# Shaping a nanobody to the GSKIP domain-containing protein of Apocrita

A phenylalanine stands on a helix of this target, the GSKIP domain-containing protein from Apocrita, beside strands and loops that mix oily and polar side chains. The binder facing it is a nanobody of 119 residues. All structures here come from modelling, and all effects on binding are predicted from those models rather than measured.

Target sequence, possibly a single domain: MYGNRERILDAEQWKVEAQAIIDDVKSHVHDIAISEKLQSTNSSIYLNLTTLEHLRLTIQISADGFRIIGNQHDTVTDANVAETFETPYSLLDFISPQYRQSFSSALTAKLNKLEQKQ

Starting nanobody: QVQLVESGGGLVQAGGSLRLSCAASGSIESIFNNGWYRQAPGKQRELVAAITNDGDPVYADSVKGRFTISRDNAKNTVYLQMNSLKPGDTAVYYCNLIGLEGGEIGNYWGQGTQVTVSS

The two are predicted to dock like this:
């Protein structure tokens, strides 16, 4: 539950949370960065995502979760997308088959490495 | 609900050409991405080509210069022109569409069409 509990984040704290999410998934996407055109507020922040399939999207992060709001970078579509994903992983797994494959391969490699250390 | 129907697959000799089509039925409000994946036996499904709402095409390195993706928005149909086909292009080709249906984002796949390139 990202950002959805008792915390009230200001715009700067949203940037810290967003950067942590970016760092967590960046090796499984072509590019992901905080939008410089869609300004963060006390309630939300926006990411520009380019998937491994080169799909470009605008993602809104808020207390409600992760929402695809644009079919380009720095864009809010006229057709408001109602669906909210609870995690960045479920969003990426839904829209990016190559993310799913990249993440699964990396997870398997980490588990194999852990078993070797034991 | 949106459904995708591929056509145009078949058997062709190396060096030949095929044109795949994928028609989308149903009510699509907005298309975010439309493209083609392929899967050879024992291999993982891989991106071949995709076109965004901007019309910017993306190609796998292995098909650049030989394949061309295009879209007819009036017919809700995406095409893959495959030229200079090689035996390594043999696979089931799947159409994919990501878009809005009833205000919700959907990720739709066709059933696949076989392309077989003989030497």
């Amino acid at each position: 539950m990202y950002g959805n509990r008792e915390r009230i984040l200001d715009a700067e704290q949203w940037k810290v949370e967003a950067q942590a999410i970016i760092d967590d998934v960046k090796s499984h996407v072509h590019d992901i960065a905080i939008s410089e055109k869609l300004q963060s507020t006390n309630s939300s922040i926006y990411l520009n995502l380019t998937t491994l399939e080169h799909l470009r999207l605008t993602i809104q992060i808020s207390a409600d979760g992760f929402r695809i709001i644009g079919n380009q970078h720095d864009t809010v579509t006229d057709a408001n997308v109602a669906e909210t994903f609870e995690t960045p992983y479920s969003l990426l797994d839904f829209i990016s088959p190559q993310y799913r494959q990249s993440f699964s391969s990396a997870l398997t490699a980490k588990l194999n490495k852990l078993e070797q250390k034991q | 609900q949106v459904q995708l129907v591929e056509s145009g697959g078949g058997l062709v000799q190396a060096g030949g050409s095929l044109r795949l089509s994928c028609a989308a039925s149903g009510s699509i409000e907005s298309i975010f991405n439309n493209g083609w994946y392929r899967q050879a036996p024992g291999k993982q499904r891989e991106l071949v080509a995709a076109i965004t709402n901007d019309g910017d095409p993306v190609y796998a390195d292995s098909v650049k210069g030989r394949f061309t993706i295009s879209r007819d928005n009036a017919k809700n149909t995406v095409y893959l022109q495959m030229n200079s086909l090689k035996p390594g292009d043999t696979a089931v080709y799947y159409c994919n569409l990501i878009g809005l249906e009833g205000g919700e984002i959907g990720n739709y796949w066709g059933q696949g069409t076989q392309v077989t390139v003989s030497s």

Numbering runs sequentially along each chain, with no antibody scheme. At the outset, the binder's CDR3 loop lies against the target's Phe94 and nearby hydrophobic residues, while CDR1 and CDR2 meet the strands and an adjoining loop. Each step makes two substitutions in the baseline, the best design so far.

## 1. What comes of changing serine 30 to arginine and isoleucine 98 to leucine?

The binder's Ser30, in CDR1, grazes target Asn71, and its Ile98, in CDR3, rests on target Ile95. The variant ranks lower and is dropped. Its placement on the target is too uncertain to show which substitution is responsible.

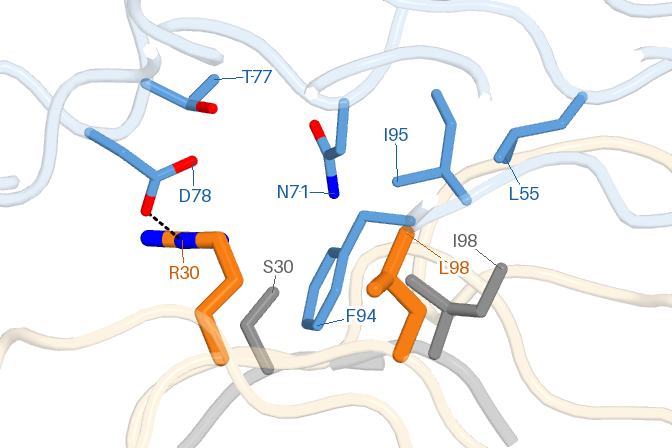
Binder serine 30 to arginine and isoleucine 98 to leucine near target Asn71, Phe94 and Ile95, with old side chains gray, new ones orange and target residues blue. Each close-up shows one of several predicted models, with close polar atoms joined by dashes; the text follows the consensus of the predictions, so the two can differ.

## 2. How does the binder take threonine 52 to asparagine and isoleucine 105 to lysine?

Its Thr52, in CDR2, skims target His54 and Arg56, while its Ile105, in CDR3, nestles among target Ile68, Glu83, Phe85 and Phe94. The pair underperforms in silico. Asn52 makes only faint contacts. Lys105 forms a salt bridge with target Glu83 and keeps both phenylalanines, but leaves Ile68. The bridge may not repay the cost of putting a charge in oily surroundings.

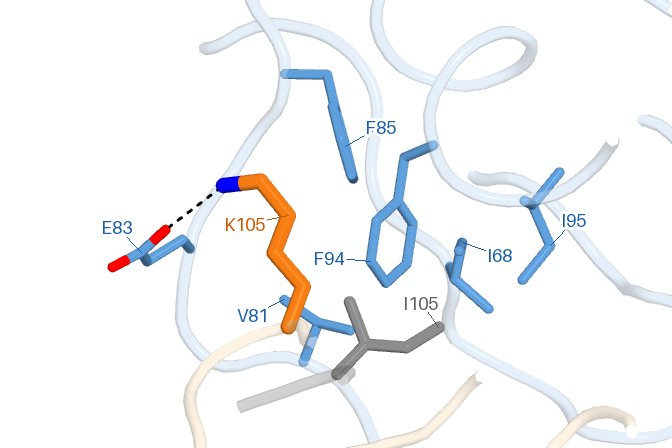
Binder isoleucine 105 to lysine, with target Ile68, Glu83, Phe85 and Phe94.

## 3. What about leucine 100 to glutamine and glycine 103 to asparagine?

Both sit in the binder's CDR3, where Leu100 leans on target Val81 and Gly103 shares a backbone hydrogen bond with target Ala82. The ranking hardly moves, so the baseline stays. Gln100 only brushes Val81, while Asn103 keeps the bond and reaches target Asn80. Binder Ile105 trades target Phe85 for Val81, and the gains and losses plausibly cancel.

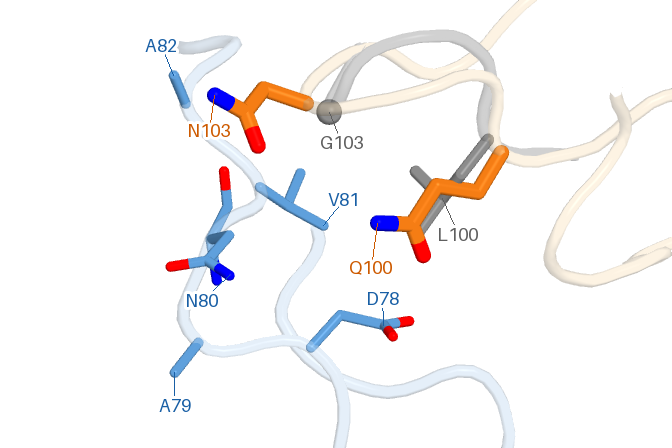
Binder leucine 100 to glutamine and glycine 103 to asparagine, with target Asn80, Val81 and Ala82.

## 4. How do threonine 52 to valine and asparagine 53 to glutamate fare?

These CDR2 neighbours make light contacts, Thr52 with target His54 and Arg56, and Asn53 with target Asn71 and Gln72. The design comes out far behind in the prediction, and no reliable binding position emerges. Losing a hydroxyl or gaining a charge could matter, but there are no contacts to check.

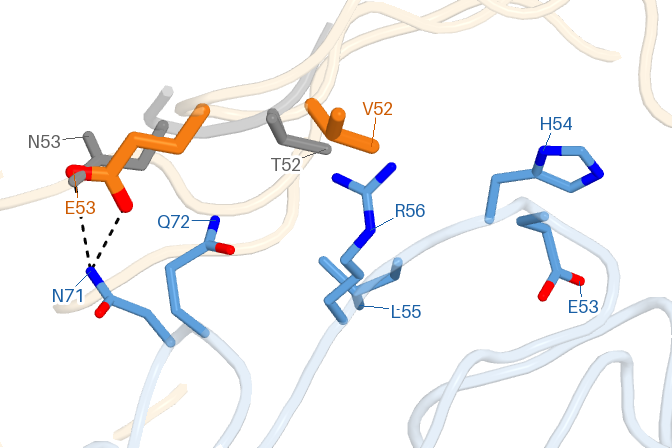
Binder threonine 52 to valine and asparagine 53 to glutamate, with target His54, Arg56, Asn71 and Gln72.

## 5. What follows from threonine 52 to tryptophan and valine 58 to isoleucine?

The binder's Thr52 lies at the fringe of target His54 and Arg56, and its Val58, also in CDR2, sits against His54. This variant is expected to be a much weaker binder. The model cannot place it with confidence, so crowding by the larger side chains is only a guess.

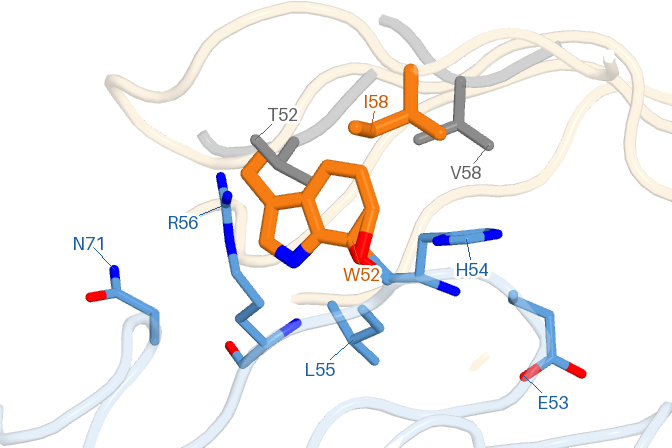
Binder threonine 52 to tryptophan and valine 58 to isoleucine, with target Glu53, His54 and Arg56.

## 6. What is the effect of leucine 100 to tryptophan and glycine 103 to glutamate?

In the baseline, binder Leu100 contacts target Val81, and binder Gly103 bonds to the backbone of target Ala82. The variant draws level in the prediction and is not kept. Trp100 spans target Ile68 and Val81, while Glu103 rests on Ala82 and shifts its backbone bond to target Glu83. This edge seems to accept varied side chains without rewarding bulk.

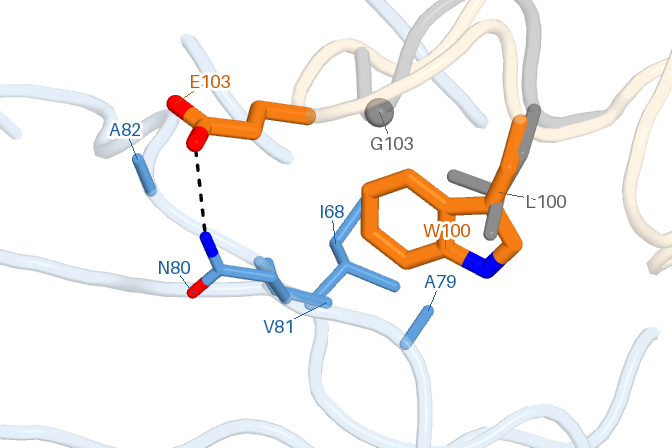
Binder leucine 100 to tryptophan and glycine 103 to glutamate, with target Ile68, Val81 and Ala82.

## 7. How does CDR2 respond to asparagine 53 to tyrosine and aspartate 54 to glycine?

The binder's Asn53 skirts target Asn71 and Gln72, and its Asp54 lies against Gln72 and hydrogen-bonds to it. The modelled interface deteriorates. Tyr53 engages no more closely than asparagine did, and Gly54 has no side chain to hold Gln72. Losing that bond without compensation is a likely cause.

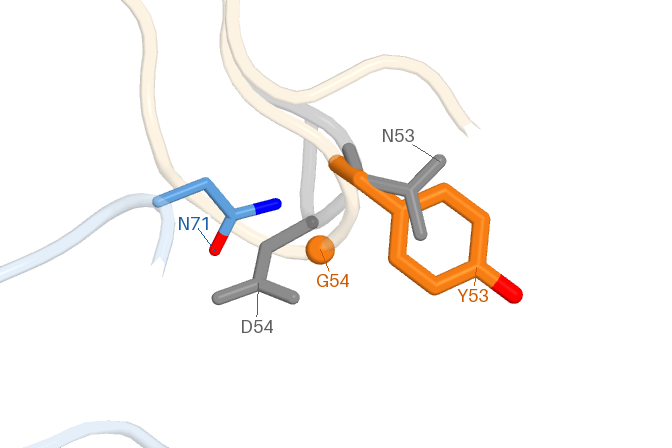
Binder asparagine 53 to tyrosine and aspartate 54 to glycine near target Asn71, with the old binder overlaid on the new pose.

## 8. Where do aspartate 56 to arginine and glycine 103 to aspartate lead?

Binder Asp56, in CDR2, only just reaches target Arg56, and binder Gly103 has its backbone bond to target Ala82. The ranking is essentially unchanged, and the baseline stands. The new arginine brings a like charge near the target's, while Asp103 keeps the bond and settles against Ala82. Any repulsion may be mild, or offset by that added contact.

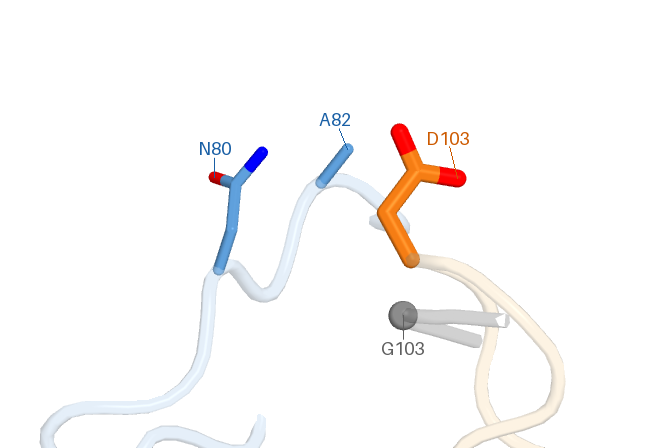
Binder glycine 103 to aspartate, with target Asn80 and Ala82.

## 9. How does CDR1 take serine 30 to leucine and phenylalanine 32 to threonine?

The binder's Ser30 is at the margin, near target Asn71, whereas its Phe32 covers target Leu57, Ile68 and Asn71. The result ranks lower. Leu30 merely grazes target Asn71 and Thr77, and Thr32 retains only Asn71. Threonine is probably too small and polar to cover the hydrophobic strand residues as the ring did.

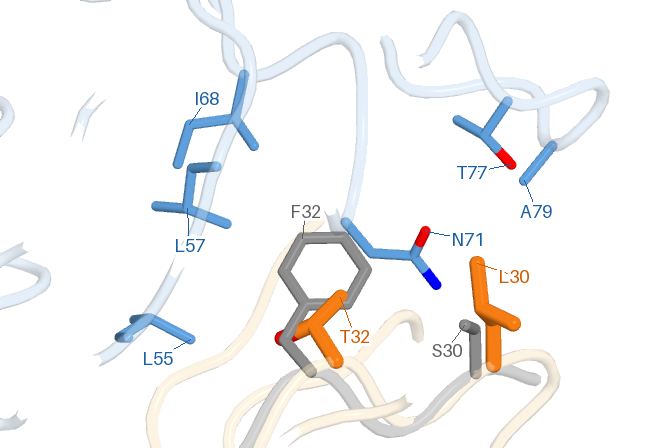
Binder serine 30 to leucine and phenylalanine 32 to threonine, with target Leu57, Ile68, Asn71 and Thr77.

## 10. What comes of leucine 100 to glutamine and isoleucine 105 to leucine?

Binder Leu100 rests on target Val81, and binder Ile105 sits among target Ile68, Glu83, Phe85 and Phe94. This design outperforms the baseline in silico and replaces it, so both substitutions carry forward.

Gln100 skims the target loop from Ala79 to Val81, and Leu105 lies between Val81 and Phe94. Elsewhere, binder Phe32 takes over target Leu55 from binder Asn33, framework Tyr37 gains a hydrogen bond to target Glu53, and the backbone bond at binder Gly103 disappears. Gln100 brought no gain in step 3, which hints that leucine's shape at 105 helps the binder settle, though neither substitution is tested alone.

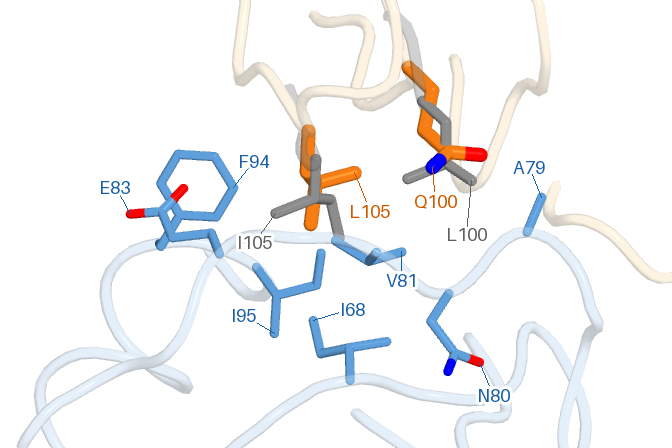
Binder leucine 100 to glutamine and isoleucine 105 to leucine, with target Ala79, Val81 and Phe94.

## 11. What about isoleucine 98 to leucine and glycine 103 to asparagine?

The binder's Ile98 contacts target Ile95, and its Gly103 now only brushes target Ala82. The pair comes out ahead in the prediction and becomes the baseline.

Leu98 reaches target Phe94 as well as Ile95, and Asn103 lies against Ala82 and restores the backbone bond. Binder Asp56 gains a salt bridge to target Arg56, although binder Asp54 loses its bond to target Gln72. Fuller cover of the helix and a refastened loop could both contribute. Each substitution appeared earlier without a gain, so context seems to matter.

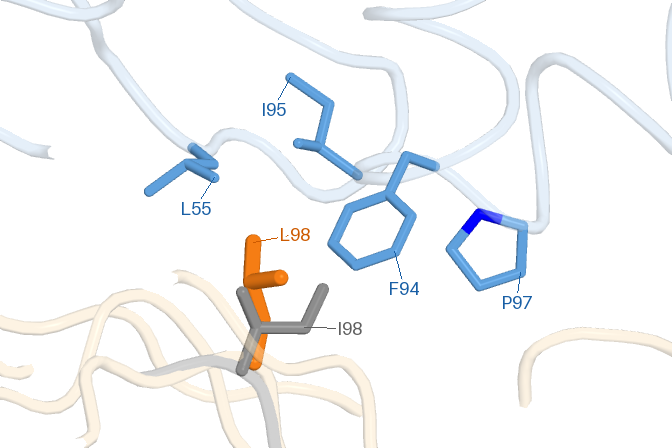
Binder isoleucine 98 to leucine, with target Leu55, Phe94, Ile95 and Pro97.

## 12. How do leucine 105 to phenylalanine and asparagine 107 to aspartate fare?

Binder Leu105 now touches target Val81, Phe85 and Phe94, while binder Asn107, also in CDR3, lies on Phe94 and hydrogen-bonds to its backbone. The variant underperforms badly in silico, with no dependable placement. Aspartate lacks the amide that can donate such a bond, and the ring may fit poorly, but neither idea can be confirmed.

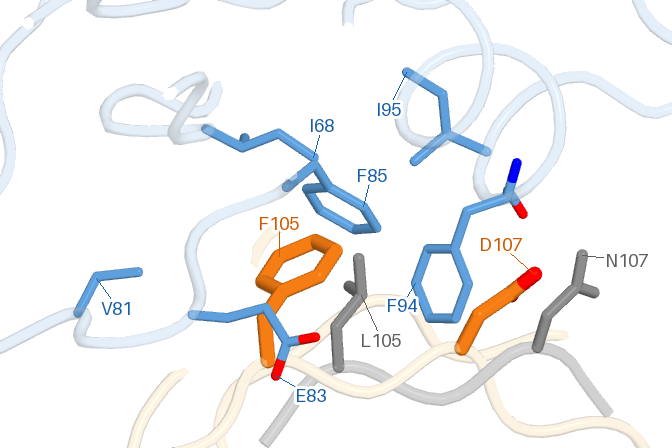
Binder leucine 105 to phenylalanine and asparagine 107 to aspartate, with target Val81, Phe85 and Phe94.

## 13. What follows from aspartate 56 to tryptophan and leucine 105 to tryptophan?

Binder Asp56 pairs with target Arg56, and binder Leu105 occupies the patch of target Val81, Phe85 and Phe94. The modelled interface deteriorates sharply. Trp56 finds no lasting partner. Trp105 adds target Ile68 and a backbone bond to target Glu83, but binder Gln44 and Asn53 lose hydrogen bonds. Beyond the lost salt bridge, bulk at 105 may shift the whole binder.

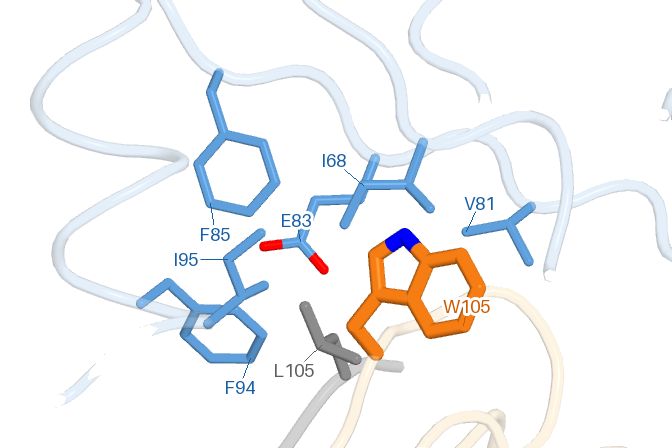
Binder leucine 105 to tryptophan, with target Ile68, Val81, Phe85 and Phe94.

## 14. What is the effect of asparagine 53 to tyrosine and leucine 98 to phenylalanine?

In this baseline, binder Asn53 hydrogen-bonds to the backbone of target Asn71, and binder Leu98 covers target Phe94 and Ile95. The design ranks far lower. Tyr53 lies against target Asn71 and Gln72 without the bond. Phe98 extends to target Leu55 and Leu57, while binder Phe32 loses Leu55, suggesting that the rings compete for space.

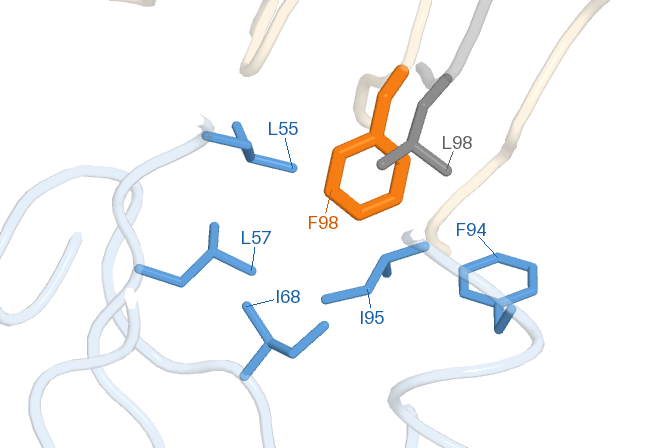
Binder leucine 98 to phenylalanine, with target Leu55, Leu57, Phe94 and Ile95.

## 15. How does CDR3 respond to leucine 105 to phenylalanine and glycine 106 to glutamine?

The binder's Leu105 contacts target Val81, Phe85 and Phe94, and its Gly106 grazes Phe94. A much weaker binder is expected. Phe105 leaves Val81 for target Ile68 and Glu83, and Gln106 adds no close contact. The salt bridge from binder Asp56 and the backbone bond from binder Asn103 both vanish. The ring's size or the loss of glycine's flexibility may distort the loop.

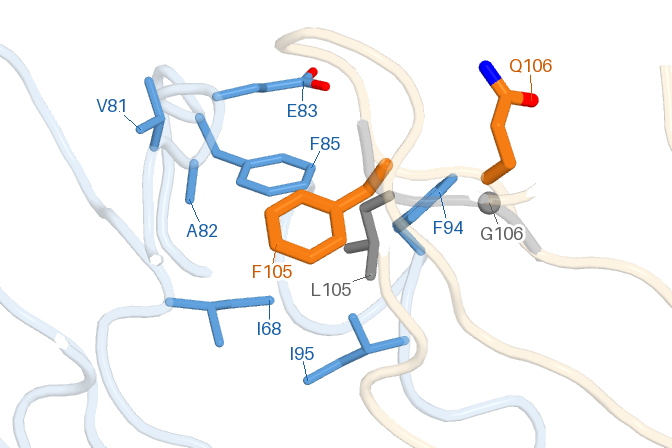
Binder leucine 105 to phenylalanine and glycine 106 to glutamine, with target Ile68, Val81, Phe85 and Phe94.

## 16. Where do threonine 52 to aspartate and glycine 106 to glutamine lead?

Binder Thr52 now sits against target His54, and binder Gly106 lightly meets target Phe94. The pair falls well behind in the prediction. Asp52 leaves His54 and only skims target Asn71, binder Asn53 loses its backbone bond, and Gln106 remains peripheral. CDR2 appears to slip, though Gln106, shared with step 15, may also be responsible.

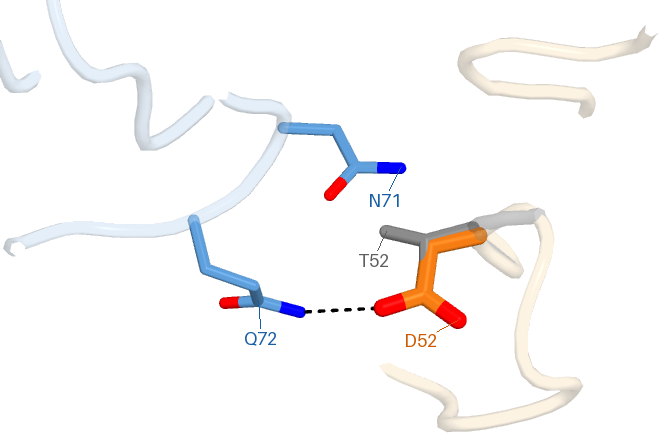
Binder threonine 52 to aspartate near target Asn71 and Gln72, with the old binder overlaid on the new pose.

## 17. What about leucine 98 to tyrosine and leucine 105 to alanine?

Both binder leucines touch target Phe94, with Leu98 also on target Ile95 and Leu105 on target Val81 and Phe85. The variant ranks much lower, and its position is unresolved. Tyrosine may overfill one space while alanine leaves the other hollow.

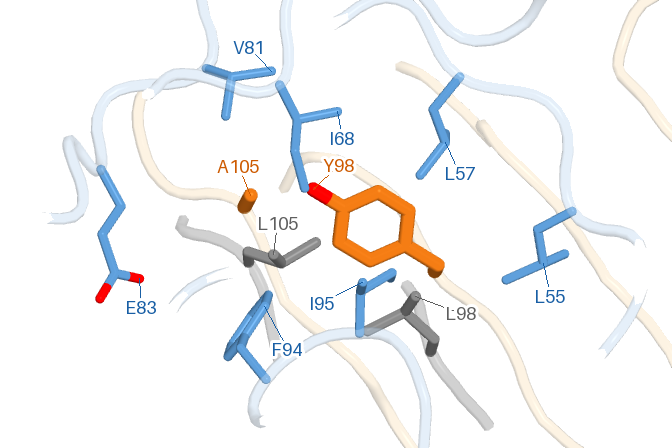
Binder leucine 98 to tyrosine and leucine 105 to alanine, with target Val81, Phe94 and Ile95.

## 18. How do valine 58 to isoleucine and leucine 105 to glutamate fare?

Binder Val58 rests on target Glu53 and His54, and binder Leu105 on target Val81, Phe85 and Phe94. The design underperforms by a wide margin in silico and has no trustworthy placement. An acid in a hydrophobic patch near target Glu83 is plausibly unfavorable, but Ile58 may share the blame.

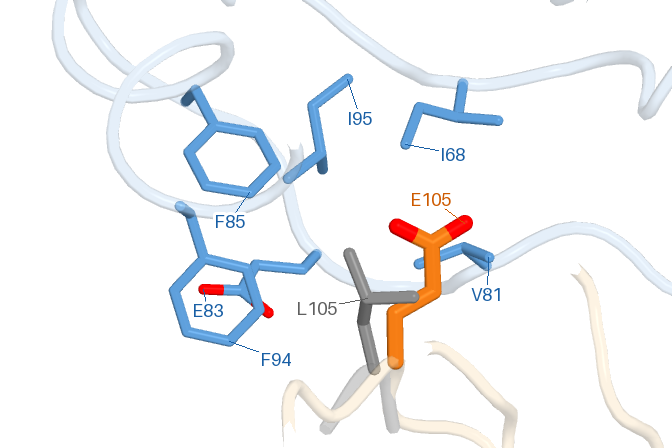
Binder leucine 105 to glutamate near target Val81, Glu83 and Phe94, with the variant overlaid on the earlier design's pose.

## 19. What comes of phenylalanine 32 to tryptophan and asparagine 107 to phenylalanine?

Binder Phe32 covers target Leu55, Leu57 and Asn71, and binder Asn107 bonds to the backbone of target Phe94. The prediction is about even, so the baseline remains. Trp32 trades Leu55 for target Ile68 and Val81, while Phe107 gives up the bond and lies against target Phe94 and Pro97. Added hydrophobic contact may make up for what is lost.

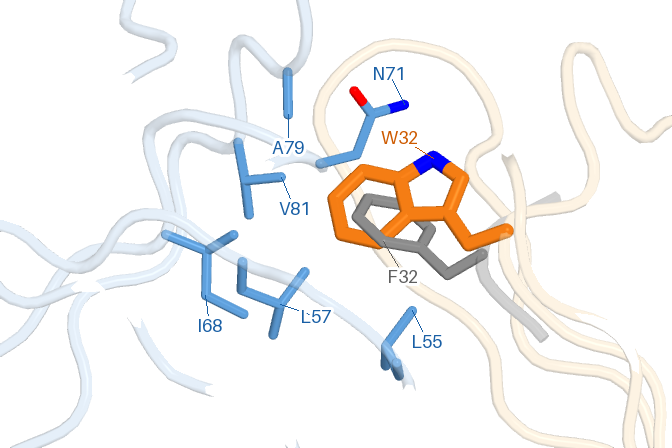
Binder phenylalanine 32 to tryptophan, with target Leu55, Leu57, Ile68 and Val81.

## Which design is best overall?

The design from step 11, carrying Leu98, Gln100, Asn103 and Leu105, ranks far higher than the start. Its predicted interface has moderate confidence.

Final nanobody: QVQLVESGGGLVQAGGSLRLSCAASGSIESIFNNGWYRQAPGKQRELVAAITNDGDPVYADSVKGRFTISRDNAKNTVYLQMNSLKPGDTAVYYCNLLGQEGNELGNYWGQGTQVTVSS

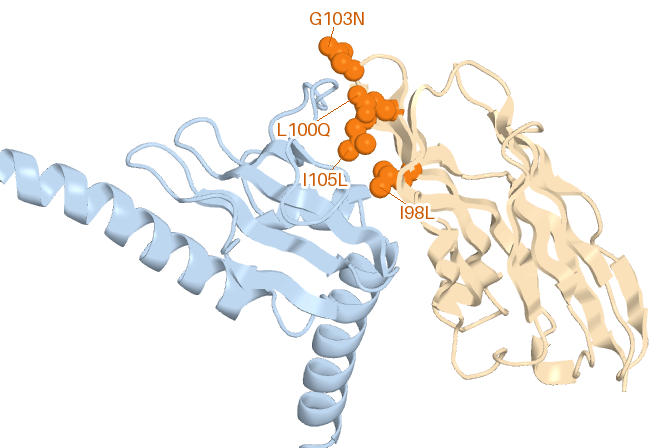
The final complex, with the target pale blue, the binder pale orange and side chains that differ from the start as orange spheres.

## What does this target want from a binder?

The predictions favor medium-sized aliphatic side chains around target Phe94. Leucine at binder 98 covers Phe94 and Ile95, and leucine at 105 joins Phe94 to Val81 and Phe85. Designs with rings at either position, or with alanine or a charge at 105, all rank lower, although each carries a second substitution.

An aromatic residue at binder 32 is favored over target Leu57 and its neighbours. Binder 107 appears to accept either an amide that bonds to Phe94's backbone or a ring that lies against it. Positions 100 and 103 seem more tolerant, with a backbone bond from 103 to target Ala82 present in the best design.

At the polar rim, the predictions favor keeping binder Thr52 and Val58 against target His54, Asn53 bonded to target Asn71, and Asp56 paired with target Arg56. Framework Tyr37 and Gln44 add hydrogen bonds to target Glu53 and Gln101, and binder Trp109 rests on target Pro97. Binder Gly106 is safest left alone, and bulk that gains local contacts while loosening these outer ones is best avoided.